# Shaping a nanobody against a bacterial aldolase

An exposed, acid-rich protein surface poses a chemical problem: its polar groups are already well served by water, and a binder must replace whatever partners it displaces. Here that surface is a patch of helices and loops on 7,8-dihydroneopterin aldolase from Chlorobiaceae, and the binder is a nanobody. All structures and binding outcomes here come from computer prediction, not experiment.

Target sequence: MKLHHRSCIRLVNAVFYARHGVHEEERRLGGRYEVDAELFFDSTEAAAADDLLKTIDYGQAYTIISEVMIAGEPAALIETLAARAAARLIEELALAEKVTVKVRKRALPLGGLCDYAEAEHVIERH

Starting nanobody: QVQLVESGGGLVQAEGSLRLSCLVSGDVFSLASMGWYRQAPGKQREFVARIGSLGSTKYADSVRGRFTISKDNSKKTLYLQMGSLQPEDTAVYYCRLIFRGEYWGQGTQVTVSS

Folding the sequences together gives this model.
Amino acid sequence: MKLHHRSCIRLVNAVFYARHGVHEEERRLGGRYEVDAELFFDSTEAAAADDLLKTIDYGQAYTIISEVMIAGEPAALIETLAARAAARLIEELALAEKVTVKVRKRALPLGGLCDYAEAEHVIERH
Amino acid sequence: QVQLVESGGGLVQAEGSLRLSCLVSGDVFSLASMGWYRQAPGKQREFVARIGSLGSTKYADSVRGRFTISKDNSKKTLYLQMGSLQPEDTAVYYCRLIFRGEYWGQGTQVTVSS
């Protein structure tokens, strides 16, 4: 029987205070954004070798996400932030086969109560 | 430990060209995030260009169309081809690498005379 191993490294609830949003006022004031990332890779060799060159560096992943959220161009939509982060992760993390990024916005310009809005973006390499 | 060594800077006349090189020691070249930054006297360090592991590139608006980032995995070298240079491009240029930490080169001076 031939087995294929797939592992996922997650960053959960990386918090950023950044200047995004559709409205100029919310961009000027800034807001709290929360980011999750899932990084899928073939772990067959990593399981056998305990080799840091055979796994994803989650520190690298965090730095990429931080640059998208803080140092990158402002975005009107959280979908844009999720897509930008996912694109950079799949392009820069050579071992990643699939990435999922969720971006949550807590400070919602709504007329009622809602905990957050969340956008999810998925990129898979073939 | 990872070391970055830039070279290729110098004095050049406006509209001229230079190619910067960044030689990377260690086994991390193909896995790392890499790019170029620059710092003019009295200013903050600013993004110039980056390249992904699959060859995708991103440029600062001020250099788009004039600069080209590339890499050679076999030589473990990152390049920045700079064309149509202007006095505003005068700065110390730094190579940056991210993998298990953040690493910067010593910088190479580029001076563009009018």

Residues are numbered sequentially along each chain, not by an antibody scheme. Each candidate changes the baseline, the best nanobody so far.

## 1. What do smaller side chains do in CDR2?

In L54A/S56G, both original residues rest against the target's E91, and S56 also hydrogen-bonds to it. The pair is predicted to diminish binding sharply. No reliable binding pose emerges, perhaps because too little is left to hold E91.

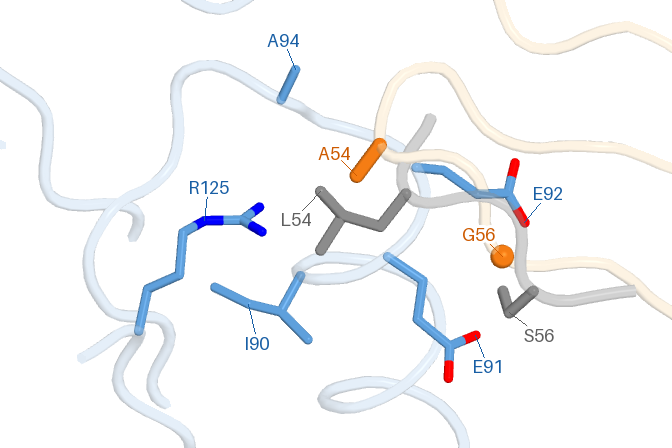
L54A/S56G near the target's E91, with old side chains gray, new ones orange and target residues blue, as in all close-ups. Dashes in these pictures mark polar contacts in a single prediction; the text counts only contacts that most of the models share.

## 2. What happens when CDR2 and CDR3 change together?

S53I/R100N replaces a CDR2 serine that grazes the target's E91–A94 and a CDR3 arginine that lies against its L52 and salt-bridges its D57. This candidate badly underperforms in silico. Its placement is uncertain, and either change could be responsible.

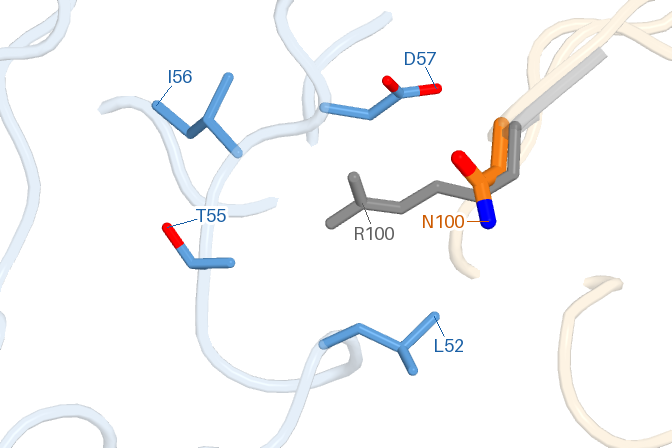
R100N, laid onto the earlier pose, beside the target's L52 and D57.

## 3. How does a different arrangement of positive charges fare?

L54R/R100K alters the leucine against the target's E91 and the arginine paired with its D57. The combination is predicted to boost binding and becomes the baseline.

R54 hydrogen-bonds to the target's backbone at I90, L93, A94 and A96, and lies against A94 and R125 despite the latter's like charge. K100 keeps only a backbone hydrogen bond to D57. The gain plausibly comes from R54, though this pair cannot establish that.

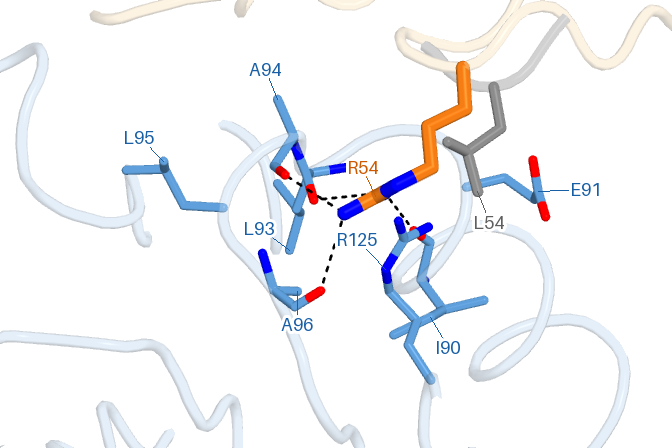
L54R among the target's I90, L93, A94, A96 and R125.

## 4. What about the opposite charge at position 54?

R54E puts an acid where arginine bonds to the target's backbone, close to the target's positive R125. Predicted binding diminishes steeply, and no dependable pose remains. Glutamate cannot donate hydrogen bonds to backbone carbonyls, which probably matters more than any attraction to R125.

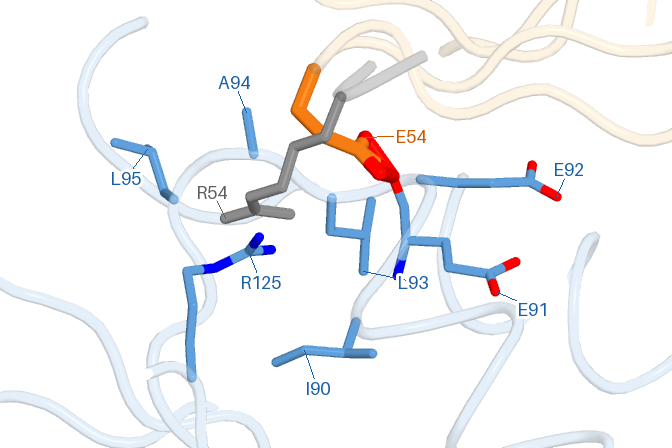
R54E near the target's I90, E91 and R125.

## 5. How does lysine compare there?

R54K keeps the charge of the arginine that reaches the target's I90–A96 backbone. It underperforms the baseline in silico. Lysine still touches the target's R125 but makes none of those hydrogen bonds, suggesting that arginine's broad guanidinium group offers more than charge.

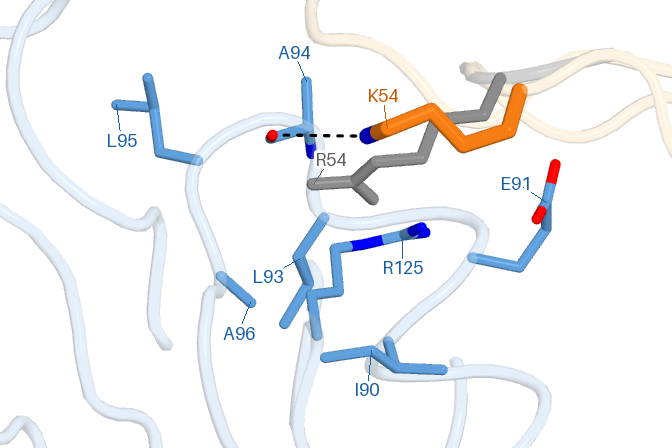
R54K beside the target's A94 and R125.

## 6. And with no side chain at all?

R54G removes the arginine that bonds to the target's backbone and leans on its A94 and R125. The change is predicted to diminish binding greatly, leaving no convincing pose. Glycine supplies neither arginine's hydrogen bonds nor the original leucine's packing, and may loosen the loop.

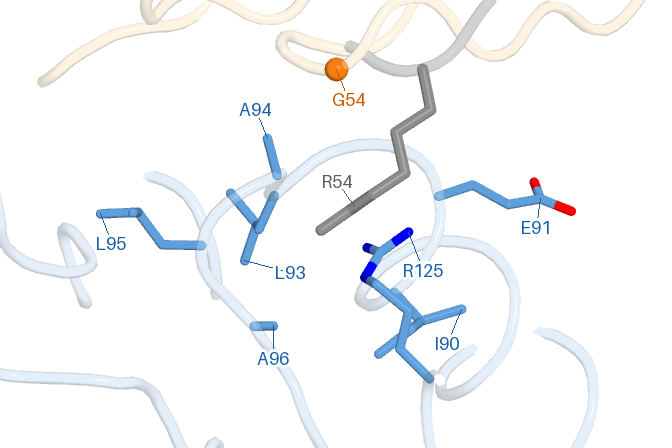
R54G near the target's I90, A94 and R125.

## 7. How does an aromatic ring suit position 33?

S33Y enlarges a CDR1 serine that hydrogen-bonds to the target's Q60 and E92. In silico, it underperforms by a wide margin. The complex is poorly defined, and tyrosine is probably too large to bridge those partners.

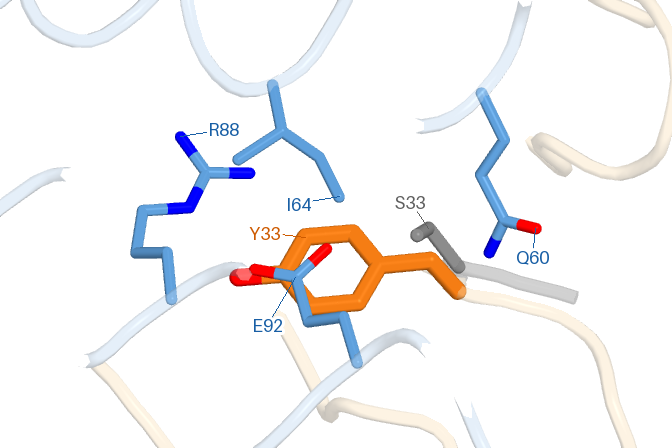
S33Y, laid onto the earlier pose, near the target's Q60 and E92.

## 8. Lysine or arginine at position 100?

K100R restores the original residue where lysine makes just a backbone hydrogen bond to the target's D57. It outperforms the baseline in silico and is carried forward.

R100 regains the D57 salt bridge, nestles against the target's L52 and D57, and hydrogen-bonds to the L52 backbone. Only L54R now separates the baseline from the start, so that change accounts for the net predicted gain.

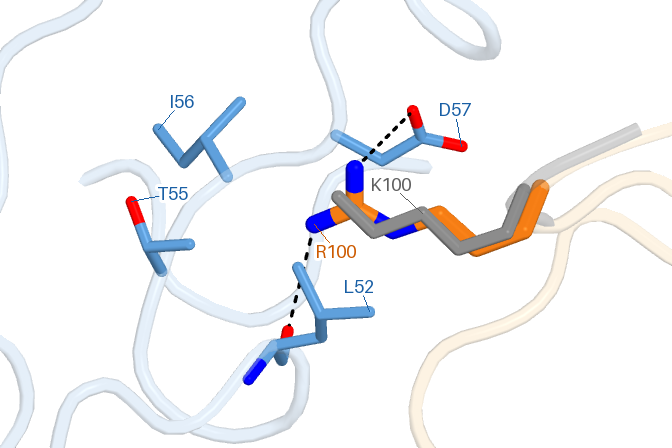
K100R beside the target's L52 and D57.

## 9. What follows from reshaping CDR1 and CDR3?

A32R/F99I changes an alanine that just brushes the target's Q60 and a phenylalanine resting on its L53 and D57. Together they are predicted to diminish binding severely. No trustworthy pose results; crowding at 32 or loss of the ring at 99 could explain it.

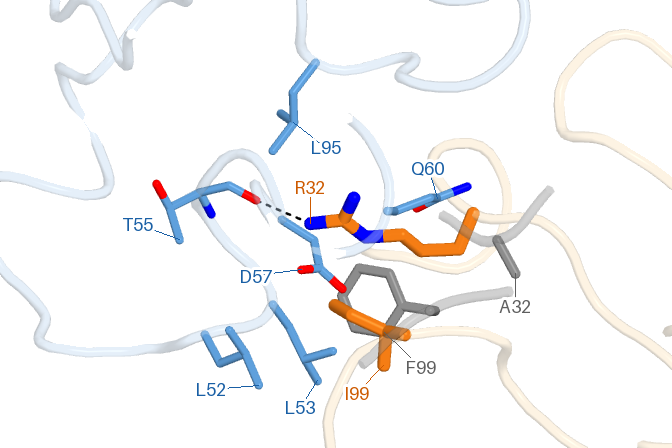
A32R/F99I near the target's L53, D57 and Q60.

## 10. What does an extra methyl group do at position 30?

S30T alters a CDR1 serine that scarcely reaches the target's A94. Predicted binding is essentially unchanged, and the baseline keeps serine. Threonine is equally remote, so this position seems peripheral.

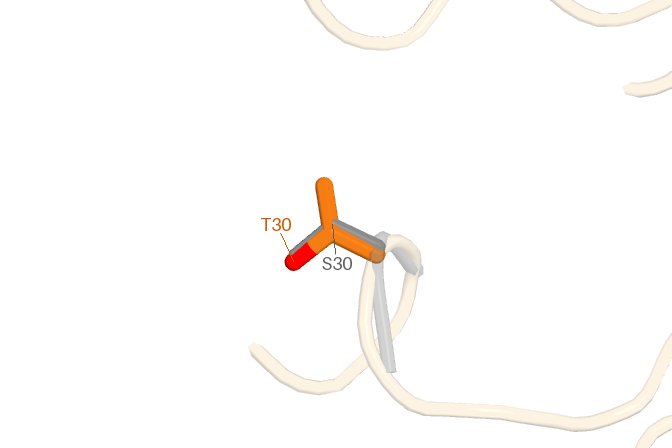
S30T, with no target residue close enough to be drawn.

## 11. How does histidine sit at position 53?

S53H replaces a serine that, in this baseline, touches the target's A94 and hydrogen-bonds to its E91 backbone through both main chain and side chain. Histidine is predicted to boost binding, giving a new baseline.

H53 keeps the main-chain bond and A94 contact, while lying against the target's E92 and bonding to its backbone. The nanobody's L31 now meets the target's L95, and R54 and S56 gain backbone hydrogen bonds to E91. A larger polar side chain seems to seat the loop more snugly.

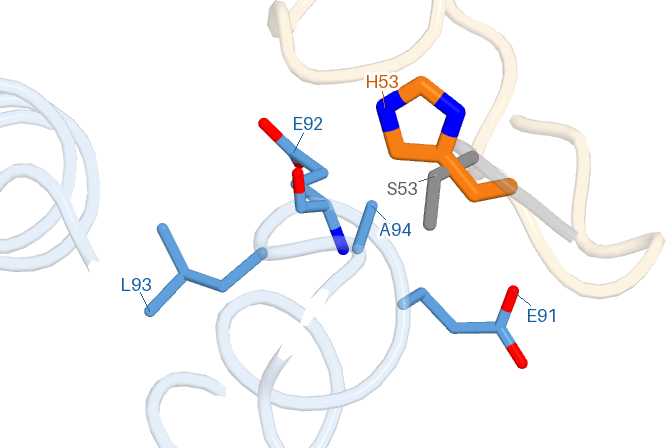
S53H beside the target's E91, E92 and A94.

## 12. What about a hydrocarbon in the same place?

H53I swaps out the ring that touches the target's E92 and A94 and bonds to the E92 backbone. The candidate underperforms heavily in silico.

Isoleucine retains the packing and the main-chain bond to E91, but not the bond to E92. The nanobody's L31, S33 and R54 also lose contacts with the target's L95, E92 and A96, respectively. Position 53 apparently needs a hydrogen-bonding side chain, as both serine and histidine provide.

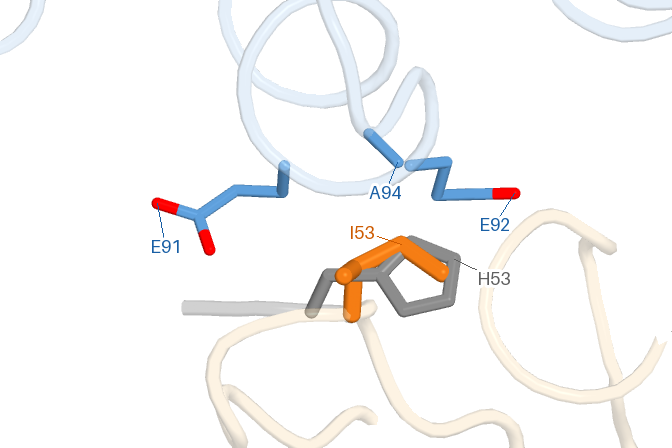
H53I against the target's E91, E92 and A94.

## 13. How does an acid fare at position 33?

S33D changes the serine bridging the target's Q60 and E92. It is predicted to diminish binding drastically, with no credible pose. Aspartate is small, but it lacks serine's hydrogen-bond donor and likely repels E92.

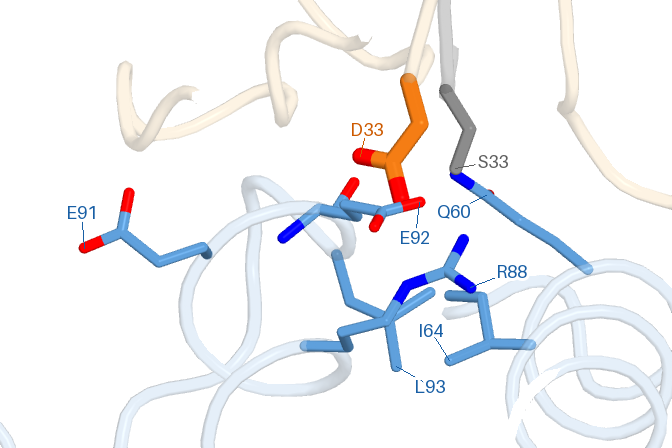
S33D, laid onto the earlier pose, near the target's Q60 and E92.

## 14. What do two rings do to CDR2?

G52P/R54F replaces a glycine that skims the target's E91 and the arginine bonded to its I90, E91, A94 and A96. The pair greatly underperforms in silico and finds no reliable pose. Proline may distort the loop and phenylalanine lacks arginine's donors, but their effects cannot be separated.

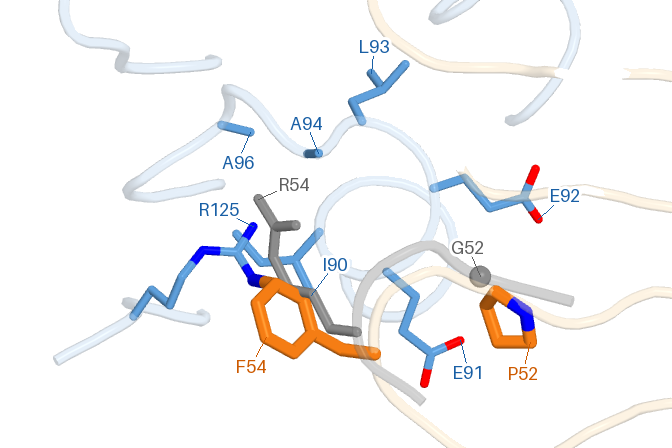
G52P/R54F near the target's E91, A94 and R125.

## 15. What does modest bulk do at position 32?

A32V enlarges an alanine in only glancing contact with the target's Q60 and E92. Predicted binding diminishes sharply, and the pose becomes uncertain. The contacts do not explain this, though branching might disturb CDR1's shape.

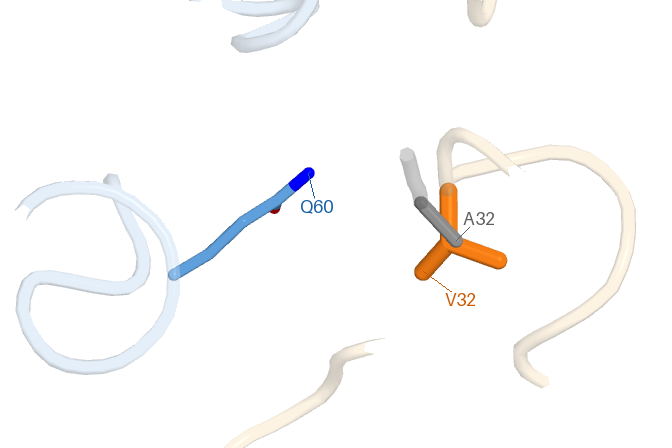
A32V near the target's Q60.

## 16. How does a neutral amide behave at position 100?

R100N, now on its own, replaces the arginine holding the target's L52 and D57. This candidate substantially underperforms in silico.

N100 makes no lasting target contact, the nanobody shifts, and its R54 and S56 lose hydrogen bonds to the target. Asparagine is short and uncharged, so the loss of a CDR3 anchor probably unsettles CDR2 as well.

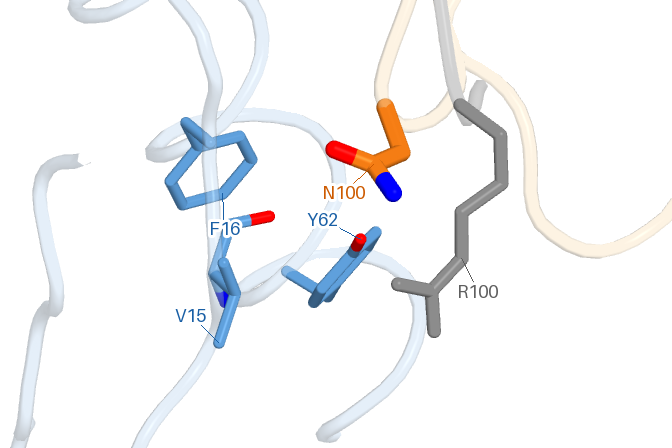
R100N, with the old binder laid onto the new pose, near the target's V15, F16 and Y62.

## 17. Charge or aromatic surface at position 50?

R50W replaces a CDR2 arginine that salt-bridges the target's E92 while pressing against its like-charged R88. Tryptophan is predicted to diminish binding strongly, and no clear pose survives. The lost salt bridge and added bulk likely outweigh any relief from repulsion.

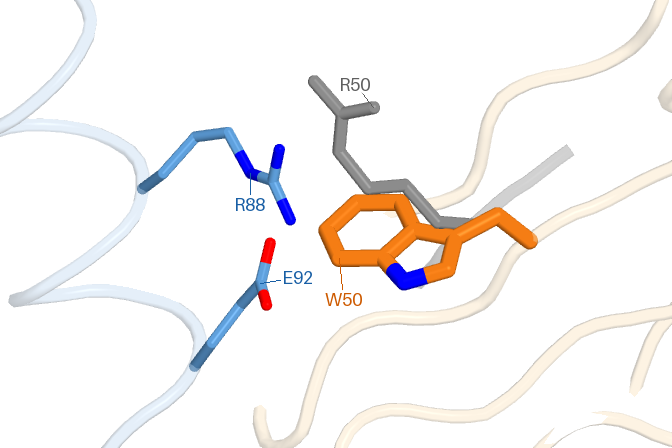
R50W beside the target's R88 and E92.

## What this target wants

The best design is candidate 11, carrying S53H/L54R. It far outperforms the start in silico, with a confidently predicted interface.

Final nanobody: QVQLVESGGGLVQAEGSLRLSCLVSGDVFSLASMGWYRQAPGKQREFVARIGHRGSTKYADSVRGRFTISKDNSKKTLYLQMGSLQPEDTAVYYCRLIFRGEYWGQGTQVTVSS

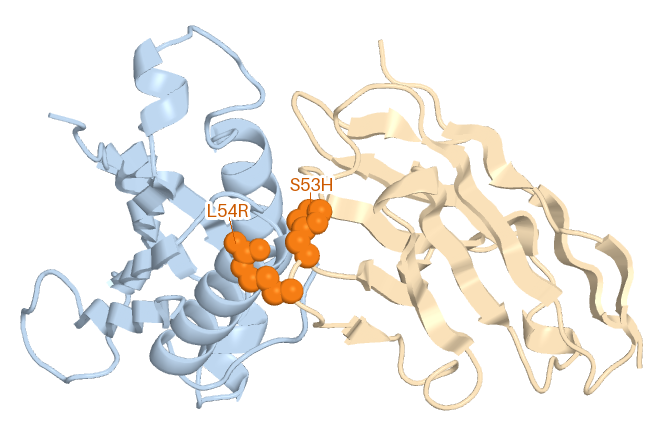
The final complex, with the target pale blue, the nanobody pale orange and the S53H/L54R side chains as orange spheres.

The predictions favor hydrogen-bond donors in CDR2, facing the target's backbone where a helix gives way to a loop at I90–A96. Arginine suits position 54, and histidine at 53 combines polarity with packing. They also favor small, neutral S33 between the target's Q60 and E92, R50 paired with its E92, and R100 anchored on its L52 and D57.

The nanobody's L31, I98 and F99 add packing, while S56 bonds to the target's E91 and R96 pairs with its E67, though none of these is tested alone.

The predictions argue against acids at 33 or 54, added bulk at 32 or 33, isoleucine at 53, and replacing the arginines at 50, 54 or 100. At the last two positions, even lysine falls short, suggesting that hydrogen-bond geometry matters beyond charge.